Engineer: How does a small helical binder grip a sheet where exposed aromatic and aliphatic side chains lie among charged ones? It has to cover the greasy patches without burying a charge unpaired. The target is a DUF2808 domain-containing protein from an unclassified Leptolyngbya.

Target sequence: MLLLSTLAGLGVSSDALPQPAPSNHSRLSEQGAVVSQHEWMHRVTLLAWEERDPPDGLPPRADRPIGFASVFLYLENPGLEDVTIVLETIEIQTVDGQPQAFEFSSTDIRLRPLEHSELVFHLSSTVGYCGDGPVQVIATYRVGDRHYHLTSEPVEIQR

Starting binder, 69 residues: SRERRRREIFRLFREAVRELERRGLNALDMTQAEIDRRLAAFYRRRGLPMPENIRRNYGPDSPPADDLQ

Co-folded model of the target and the binder:
Amino acid sequence: MLLLSTLAGLGVSSDALPQPAPSNHSRLSEQGAVVSQHEWMHRVTLLAWEERDPPDGLPPRADRPIGFASVFLYLENPGLEDVTIVLETIEIQTVDGQPQAFEFSSTDIRLRPLEHSELVFHLSSTVGYCGDGPVQVIATYRVGDRHYHLTSEPVEIQR
Amino acid sequence: SRERRRREIFRLFREAVRELERRGLNALDMTQAEIDRRLAAFYRRRGLPMPENIRRNYGPDSPPADDLQ
């Protein structure tokens, strides 16, 4: 690892991949319209569970949590600068589009240079899951002025 | 594997909520911060890597949860 010794060599064109870090305007202006892939968020995974029975020895209550979801986001910052991702919504729905009653508050996610991380958001619901069939989650997020979304594979609700 | 880790994290979440119920508490009355703090203690005791959003908020300064005794 010789990065410390001769970084003064500005003429060293080593990689085939040009790094756009110095040109902020060209990247924002040309690539904002359609993000076909998961430029920052590479995978969203949902685990879903419904448990209507209270723990042994406790009476039933209408206000207890019976629906459970954990949403895992796999994120990567391949650049050399900090990135802030505003995670705007996490929406759980059946594959037919029926929304499920889970609440999520927008939050900021900071990724360090070259960071790979998996984040988790735990959600619960007093009404559990409604409707037929498997469920999926749609995560929407923003980086700067660009908006993105990613949808998980469908999963069965475990009971 | 990564799937096994996710399933264990999910199980710990469900167990934490159930433990709150046994103590007469409702996770839906708690902030996400209060829930995540309790989960951080489970991650630490099980040797699981904390998800980054939890580590940022409840790293070494987080108080341990007593309910695991």

Analyst: All structures here are predicted, and the binding outcomes are computed from them rather than measured. The binder's first helix lies across target Leu47, Trp49, Phe68 and Phe72. A loop, the second helix and the third helix follow the target from Thr126 back to Glu115.

Engineer: Binder Leu28, in that loop, rests against target Pro65, Ser124, Ser125 and Thr126. Before I put L28M on the order sheet, is it expected to hurt binding?

Analyst: No, it is predicted to help, and it becomes the running best. Met28 keeps those neighbours except Ser125. Its flexible, unbranched chain may settle more easily, though the contacts alone don't explain the gain.

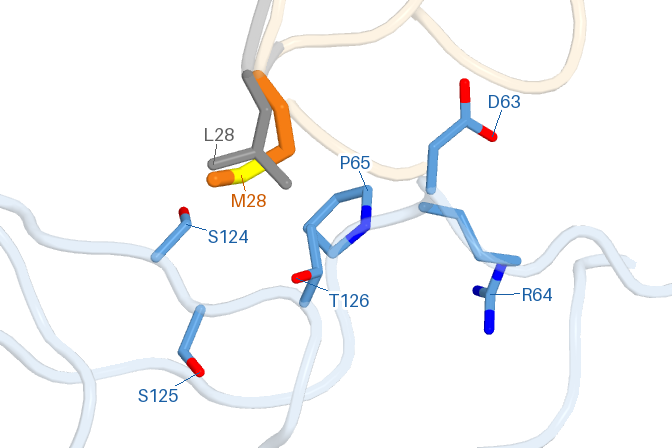
L28M, with the old side chain gray, the new one orange, and target residues including Pro65, Ser124 and Thr126 blue. The close-ups each come from a single predicted structure, whose polar contacts are dashed; some don't hold up in repeat predictions, and the text doesn't count them.

Engineer: Binder Arg6, in the first helix, touches target Thr45 and Phe72 and forms a salt bridge with Glu118. Binder Met28 meets target Pro65, Ser124 and Thr126. Is R6F/M28V a weaker or stronger partner?

Analyst: Weaker, the prediction suggests. Both new residues keep the same neighbours, but the salt bridge disappears and the binder shifts. Either the lost charge or valine's shorter reach could contribute.

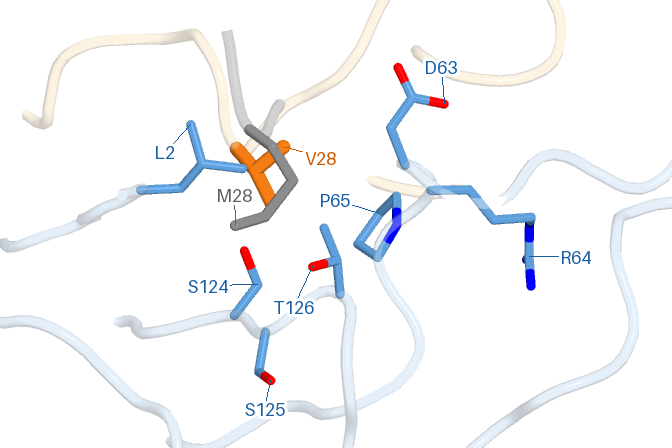
M28V beside target Pro65, Ser124, Ser125 and Thr126.

Engineer: State whether R6F alone, replacing the arginine paired with target Glu118, is favourable or unfavourable.

Analyst: Unfavourable for predicted binding. Binder Phe6 still touches target Thr45, Phe72 and Glu118, and the pose moves again. This mutation is enough to do harm, plausibly because it sets a rigid, uncharged ring against a carboxylate.

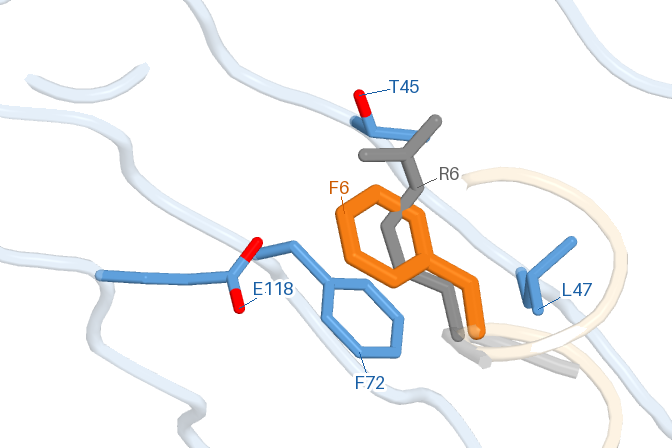
R6F among target Thr45, Leu47, Phe72 and Glu118.

Engineer: Binder Phe10, in the first helix, nestles among target Leu47, Ala48, Trp49, Phe68, Ala69 and Ser70. Binder Arg56, in the third, pairs with target Glu115 and hydrogen-bonds to the Arg110 backbone. Would F10K/R56T hurt?

Analyst: Yes, predicted binding suffers badly. In a shifted pose, Lys10 keeps only target Leu47 and Trp49 and adds a hydrogen bond to Gln158, while binder Thr56 has no lasting partner. Binder Arg6 also loses its salt bridge. A charge probably suits this hydrophobic patch poorly, but either mutation could be costly.

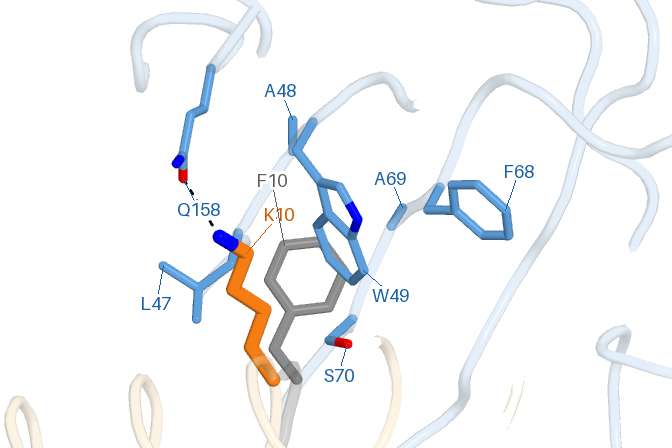
F10K with target Leu47, Trp49, Phe68 and Gln158.

Engineer: R6Q/Q32G replaces the arginine that bridges to target Glu118 and a second-helix glutamine that grazes target His122. Weaker or stronger?

Analyst: Weaker, as modelled. Binder Gln6 hydrogen-bonds to target Thr45 and Tyr74 and touches Phe72, and Gly32 makes no stable contact. The binder moves, bringing its Arg2 onto target Tyr74. Neutral hydrogen bonds may not repay the lost charge pair, and glycine may loosen the helix.

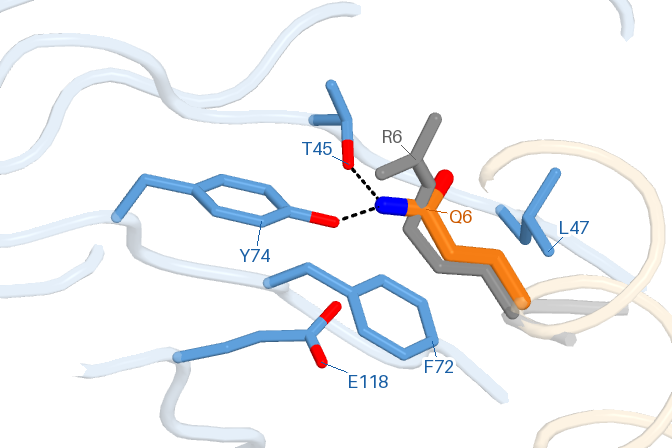
R6Q near target Thr45, Phe72, Tyr74 and Glu118.

Engineer: R6D/F10V changes both the partner of target Glu118 and the ring lying against target Trp49 and Phe68. Favourable or unfavourable?

Analyst: Strongly unfavourable in the prediction. Binder Asp6 touches target Phe72 and hydrogen-bonds to Tyr74, while binder Val10 reaches target Leu47, Trp49 and Phe72 in an altered pose. Likely causes are an acid placed near Glu118 and less cover for the hydrophobic patch, in unknown proportions.

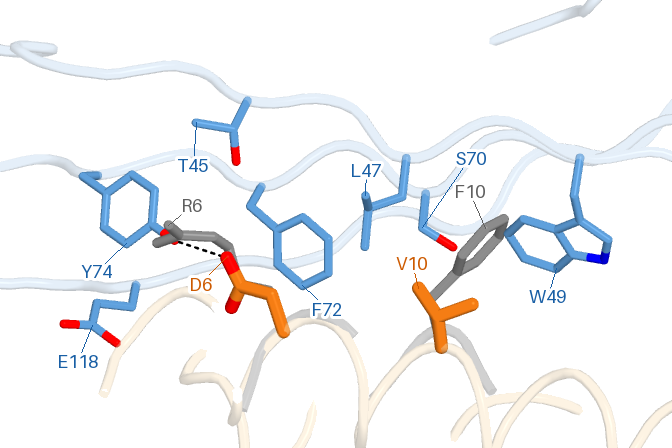
F10V and R6D with target Leu47, Trp49, Phe72, Tyr74 and Glu118.

Engineer: Binder Arg18, late in the first helix, touches target Pro55 and hydrogen-bonds to the Asp53 and Pro54 backbone, but sits near the positive Arg64. Before I order R18N, does it hurt?

Analyst: No, it is predicted to be essentially neutral, so the running best stays. Asn18 keeps target Pro55, and binder Glu21 picks up target Leu58. Relief from charge repulsion may offset the lost hydrogen bonds.

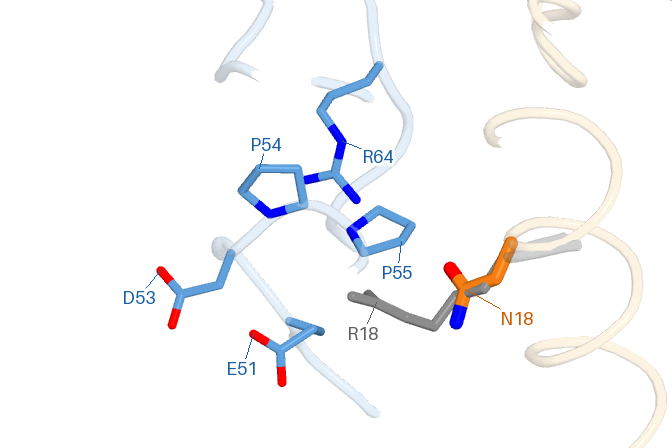
R18N beside target Asp53, Pro54, Pro55 and Arg64.

Engineer: R6L/D36Q removes the arginine at target Glu118 and a second-helix aspartate that only brushes target His122. Is that a weaker or stronger partner?

Analyst: Apparently neither, by the prediction, and it isn't carried forward. Binder Leu6 lies against target Thr45 and Phe72, binder Gln36 hydrogen-bonds to the backbone of target Val120, and binder Arg2 gains target Arg43 and Thr45. So the salt bridge can be spared here. Leucine may fit better than phenylalanine, or the added contacts may compensate.

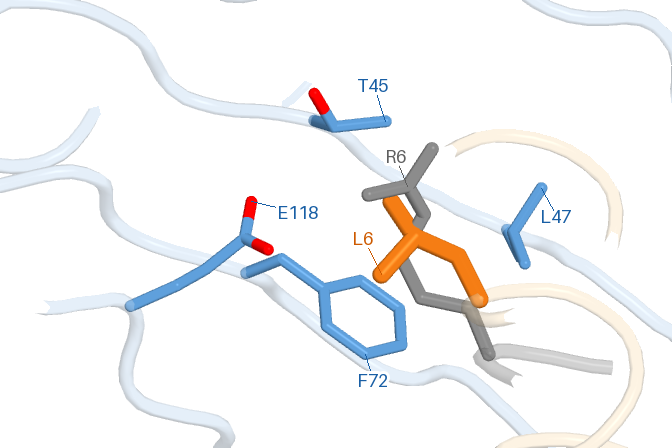
R6L with target Thr45, Leu47, Phe72 and Glu118.

Engineer: Binder Arg18 holds the backbone of target Asp53 and Pro54, and binder Gln32 skims target His122. State whether R18A/Q32L is favourable or unfavourable.

Analyst: Unfavourable, as computed. Ala18 hardly reaches target Pro55, and Leu32 still only skims target His122. Since asparagine is tolerated at 18, losing arginine seems an insufficient explanation. Thinner packing on Pro55 or an exposed leucine might matter.

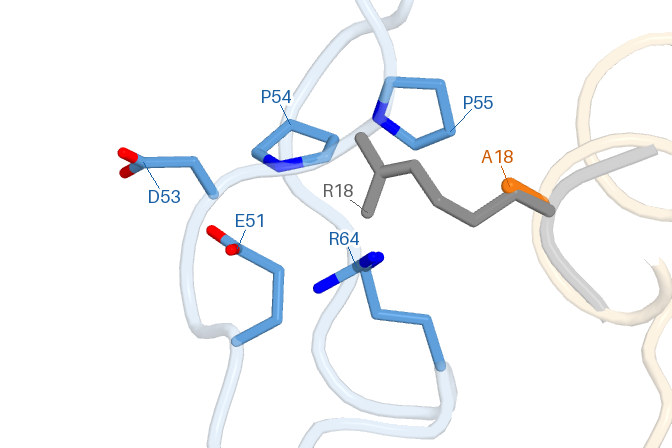
R18A near target Asp53, Pro54 and Pro55.

Engineer: Binder Arg56 engages target Glu115 and the Arg110 backbone. Does the single mutation R56F hurt?

Analyst: Yes, modelled binding suffers. Phe56 finds no consistent contact, and the binder repositions, pulling its Arg18 off the target loop. New packing on target Val120 and Phe121 apparently cannot replace polar links that a phenyl ring is unable to make.

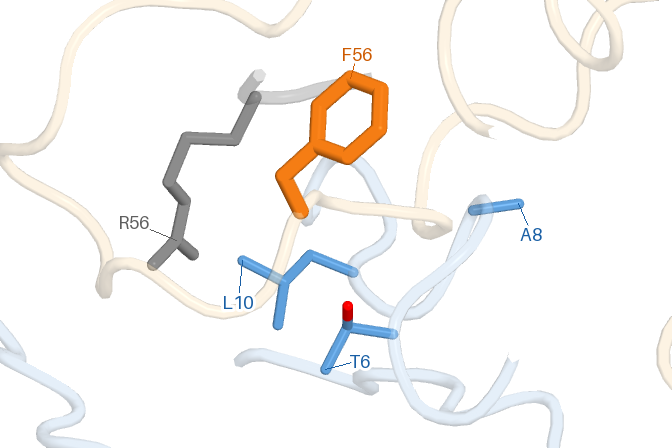
R56F, with the old binder laid onto the new pose, and target Thr6, Ala8 and Leu10.

Engineer: At opposite ends of the first helix, binder Arg2 grazes target Tyr74, and binder Glu21 touches target Pro55 and pairs with Arg64. Is R2M/E21W weaker or stronger?

Analyst: Much weaker, it appears from the model. The pose changes, with Met2 against target Glu118 and binder Trp21 against target Pro55, Arg64 and Phe68. Both mutations put hydrophobic groups beside charges, and a salt bridge is lost, which may explain the drop.

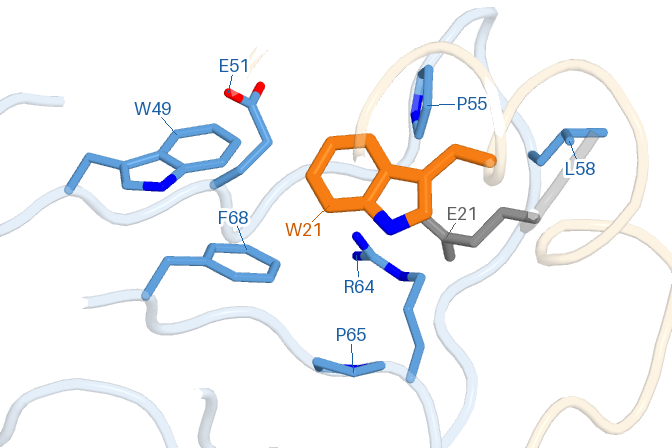
E21W among target Pro55, Arg64, Pro65 and Phe68.

Engineer: R2I/N26T replaces that same arginine near target Tyr74 and a loop asparagine that hydrogen-bonds to the backbone of target Asp63. Favourable or unfavourable?

Analyst: Very unfavourable for computed binding. The binder shifts so that its Ile2 meets target Ser14, its Thr26 meets target Arg61, and its Met28 leaves target Pro65. The asparagine may anchor the loop, though this step doesn't separate the two mutations.

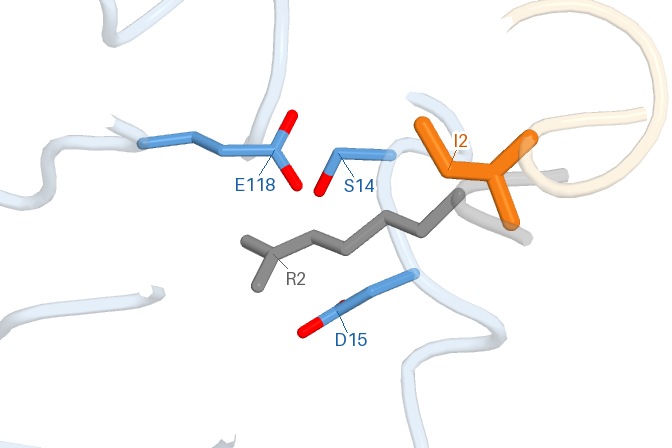
R2I, with the old binder overlaid on the new pose, near target Ser14, Asp15 and Glu118.

Engineer: Binder Glu21 pairs with target Arg64. Binder Glu52, in the third helix, touches target Ser117 and Leu119 near the like-charged Glu115. Would ordering E21N/E52D cost me binding?

Analyst: Yes, a great deal is the prediction. Asn21 keeps target Pro55 but loses the salt bridge. Binder Asp52 hydrogen-bonds to target Ser117 and the Glu118 backbone, while binder Arg18 trades its backbone bonds for target Glu51. Both steps that remove binder Glu21 fare badly, which hints at its value without isolating it.

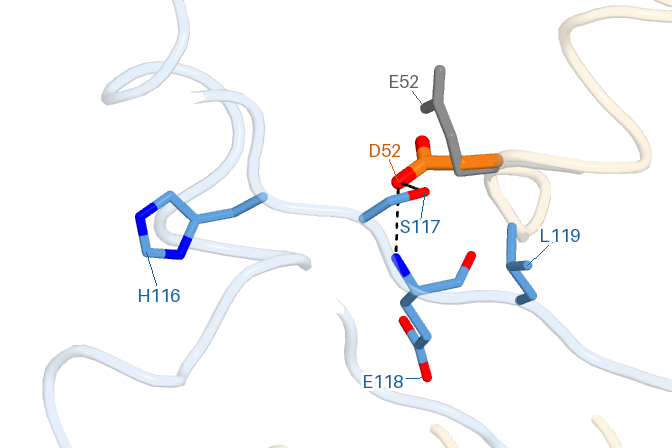
E52D, with the old binder placed on the new pose, beside target Ser117, Glu118 and Leu119.

Engineer: Binder Phe10 covers the patch around target Trp49 and Phe68, and binder Glu52 lies on target Ser117 and Leu119. Is F10Y/E52V a weaker or stronger partner?

Analyst: Far weaker, as predicted. Val52 keeps those neighbours, but the pose moves, and binder Tyr10 retains only target Leu47 and Trp49 while hydrogen-bonding to Gln158. Its hydroxyl may resist burial, although valine, a poor helix former, could also be responsible.

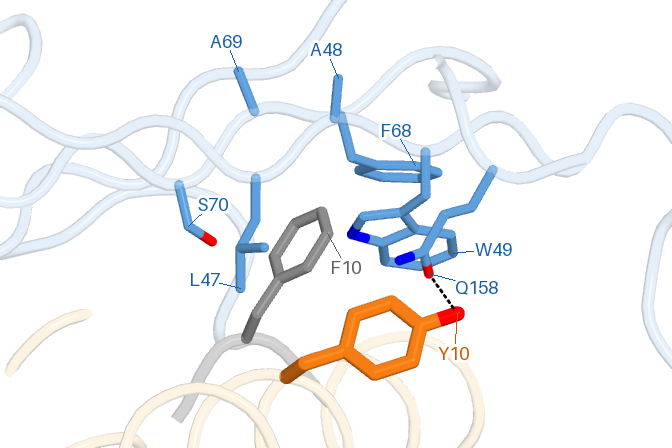
F10Y with target Leu47, Trp49, Phe68 and Gln158.

Engineer: Binder Phe13, midway along the first helix, contacts target Phe68, His122 and Leu123. Binder Met28 contacts target Pro65, Ser124 and Thr126. State whether F13I/M28L is favourable or unfavourable.

Analyst: Favourable in the prediction, and it becomes the running best. Ile13 keeps only target His122, and binder Leu28 meets target Ile66 and Thr126. As the binder resettles, its Val17 gains target Trp49, and its Phe10 exchanges target Ala48, Phe68 and Ala69 for Gln158. The smaller side chain at 13 may let the helix seat more comfortably.

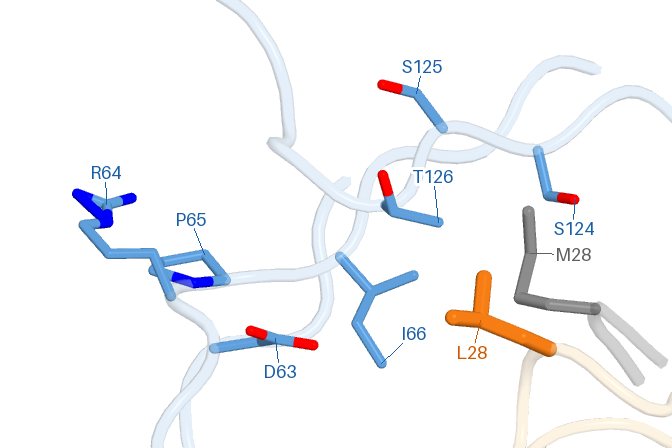
M28L beside target Pro65, Ile66, Ser124 and Thr126.

Engineer: In that design, binder Arg6 touches target Thr45 and Phe72 and pairs with Glu118, close to Arg43. Binder Asn53, in the third helix, rests on target Leu119. Does R6F/N53Q hurt?

Analyst: Yes, expected binding falls sharply. Phe6 lies against target Thr45, Leu47 and Phe72, while binder Gln53 scarcely reaches target Glu118. The binder shifts, taking its Ile9 off target Phe72 and its Val17 off target Trp49. This fits the earlier harm from R6F, though N53Q may add to it.

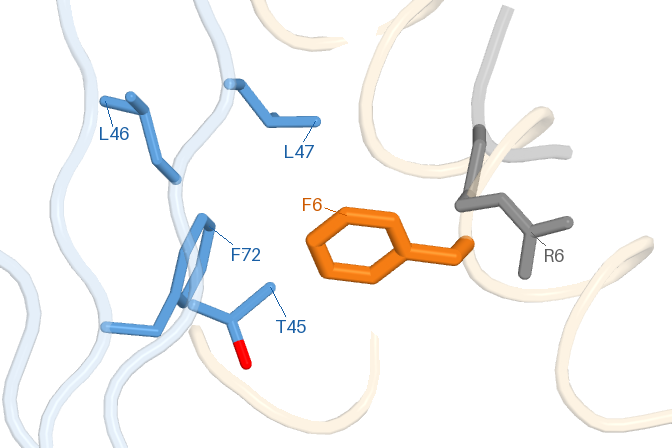
R6F, with the old binder laid onto the new pose, near target Thr45, Leu47 and Phe72.

Engineer: Which design is best overall?

Analyst: The one from the F13I/M28L step: SRERRRREIFRLIREAVRELERRGLNALDMTQAEIDRRLAAFYRRRGLPMPENIRRNYGPDSPPADDLQ

Position 28 is back to leucine, so F13I is the only difference from the start and accounts for the predicted improvement over it. The interface is modelled with confidence.

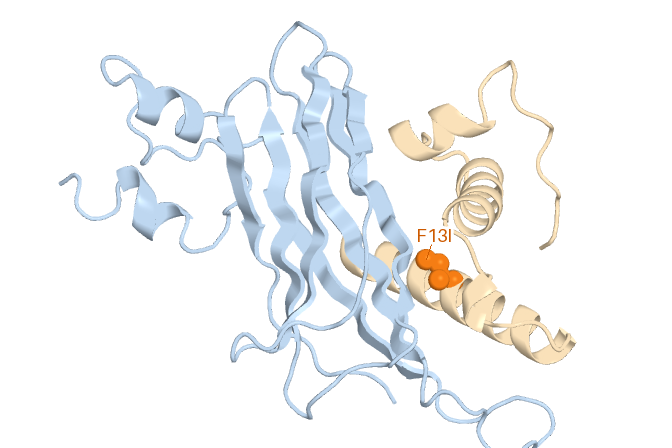
The whole complex, with the target pale blue, the binder pale orange and the F13I side chain as orange spheres.

Engineer: What does this target want from a binder?

Analyst: The predictions favour a hydrophobic first-helix face, with binder Ile9 on target Phe72, binder Phe10 and Val17 around target Trp49, and isoleucine rather than phenylalanine at 13, against target His122. Leucine or methionine serves at loop position 28, with methionine ahead when binder Phe13 is present.

Around that core, they favour binder Arg6 facing target Glu118, and binder Arg56 reaching the target backbone. Binder Arg2, Glu21, Asn26, Glu52 and Asn53 look worth keeping, though that evidence comes from paired mutations. Position 18 accepts asparagine.

They disfavour phenylalanine at 6 or 56, and every step that puts lysine, valine or tyrosine at 10, each alongside another mutation, is far worse. Avoid trading a paired charge for aromatic bulk, and judge any new contact against what the binder loses elsewhere when it moves.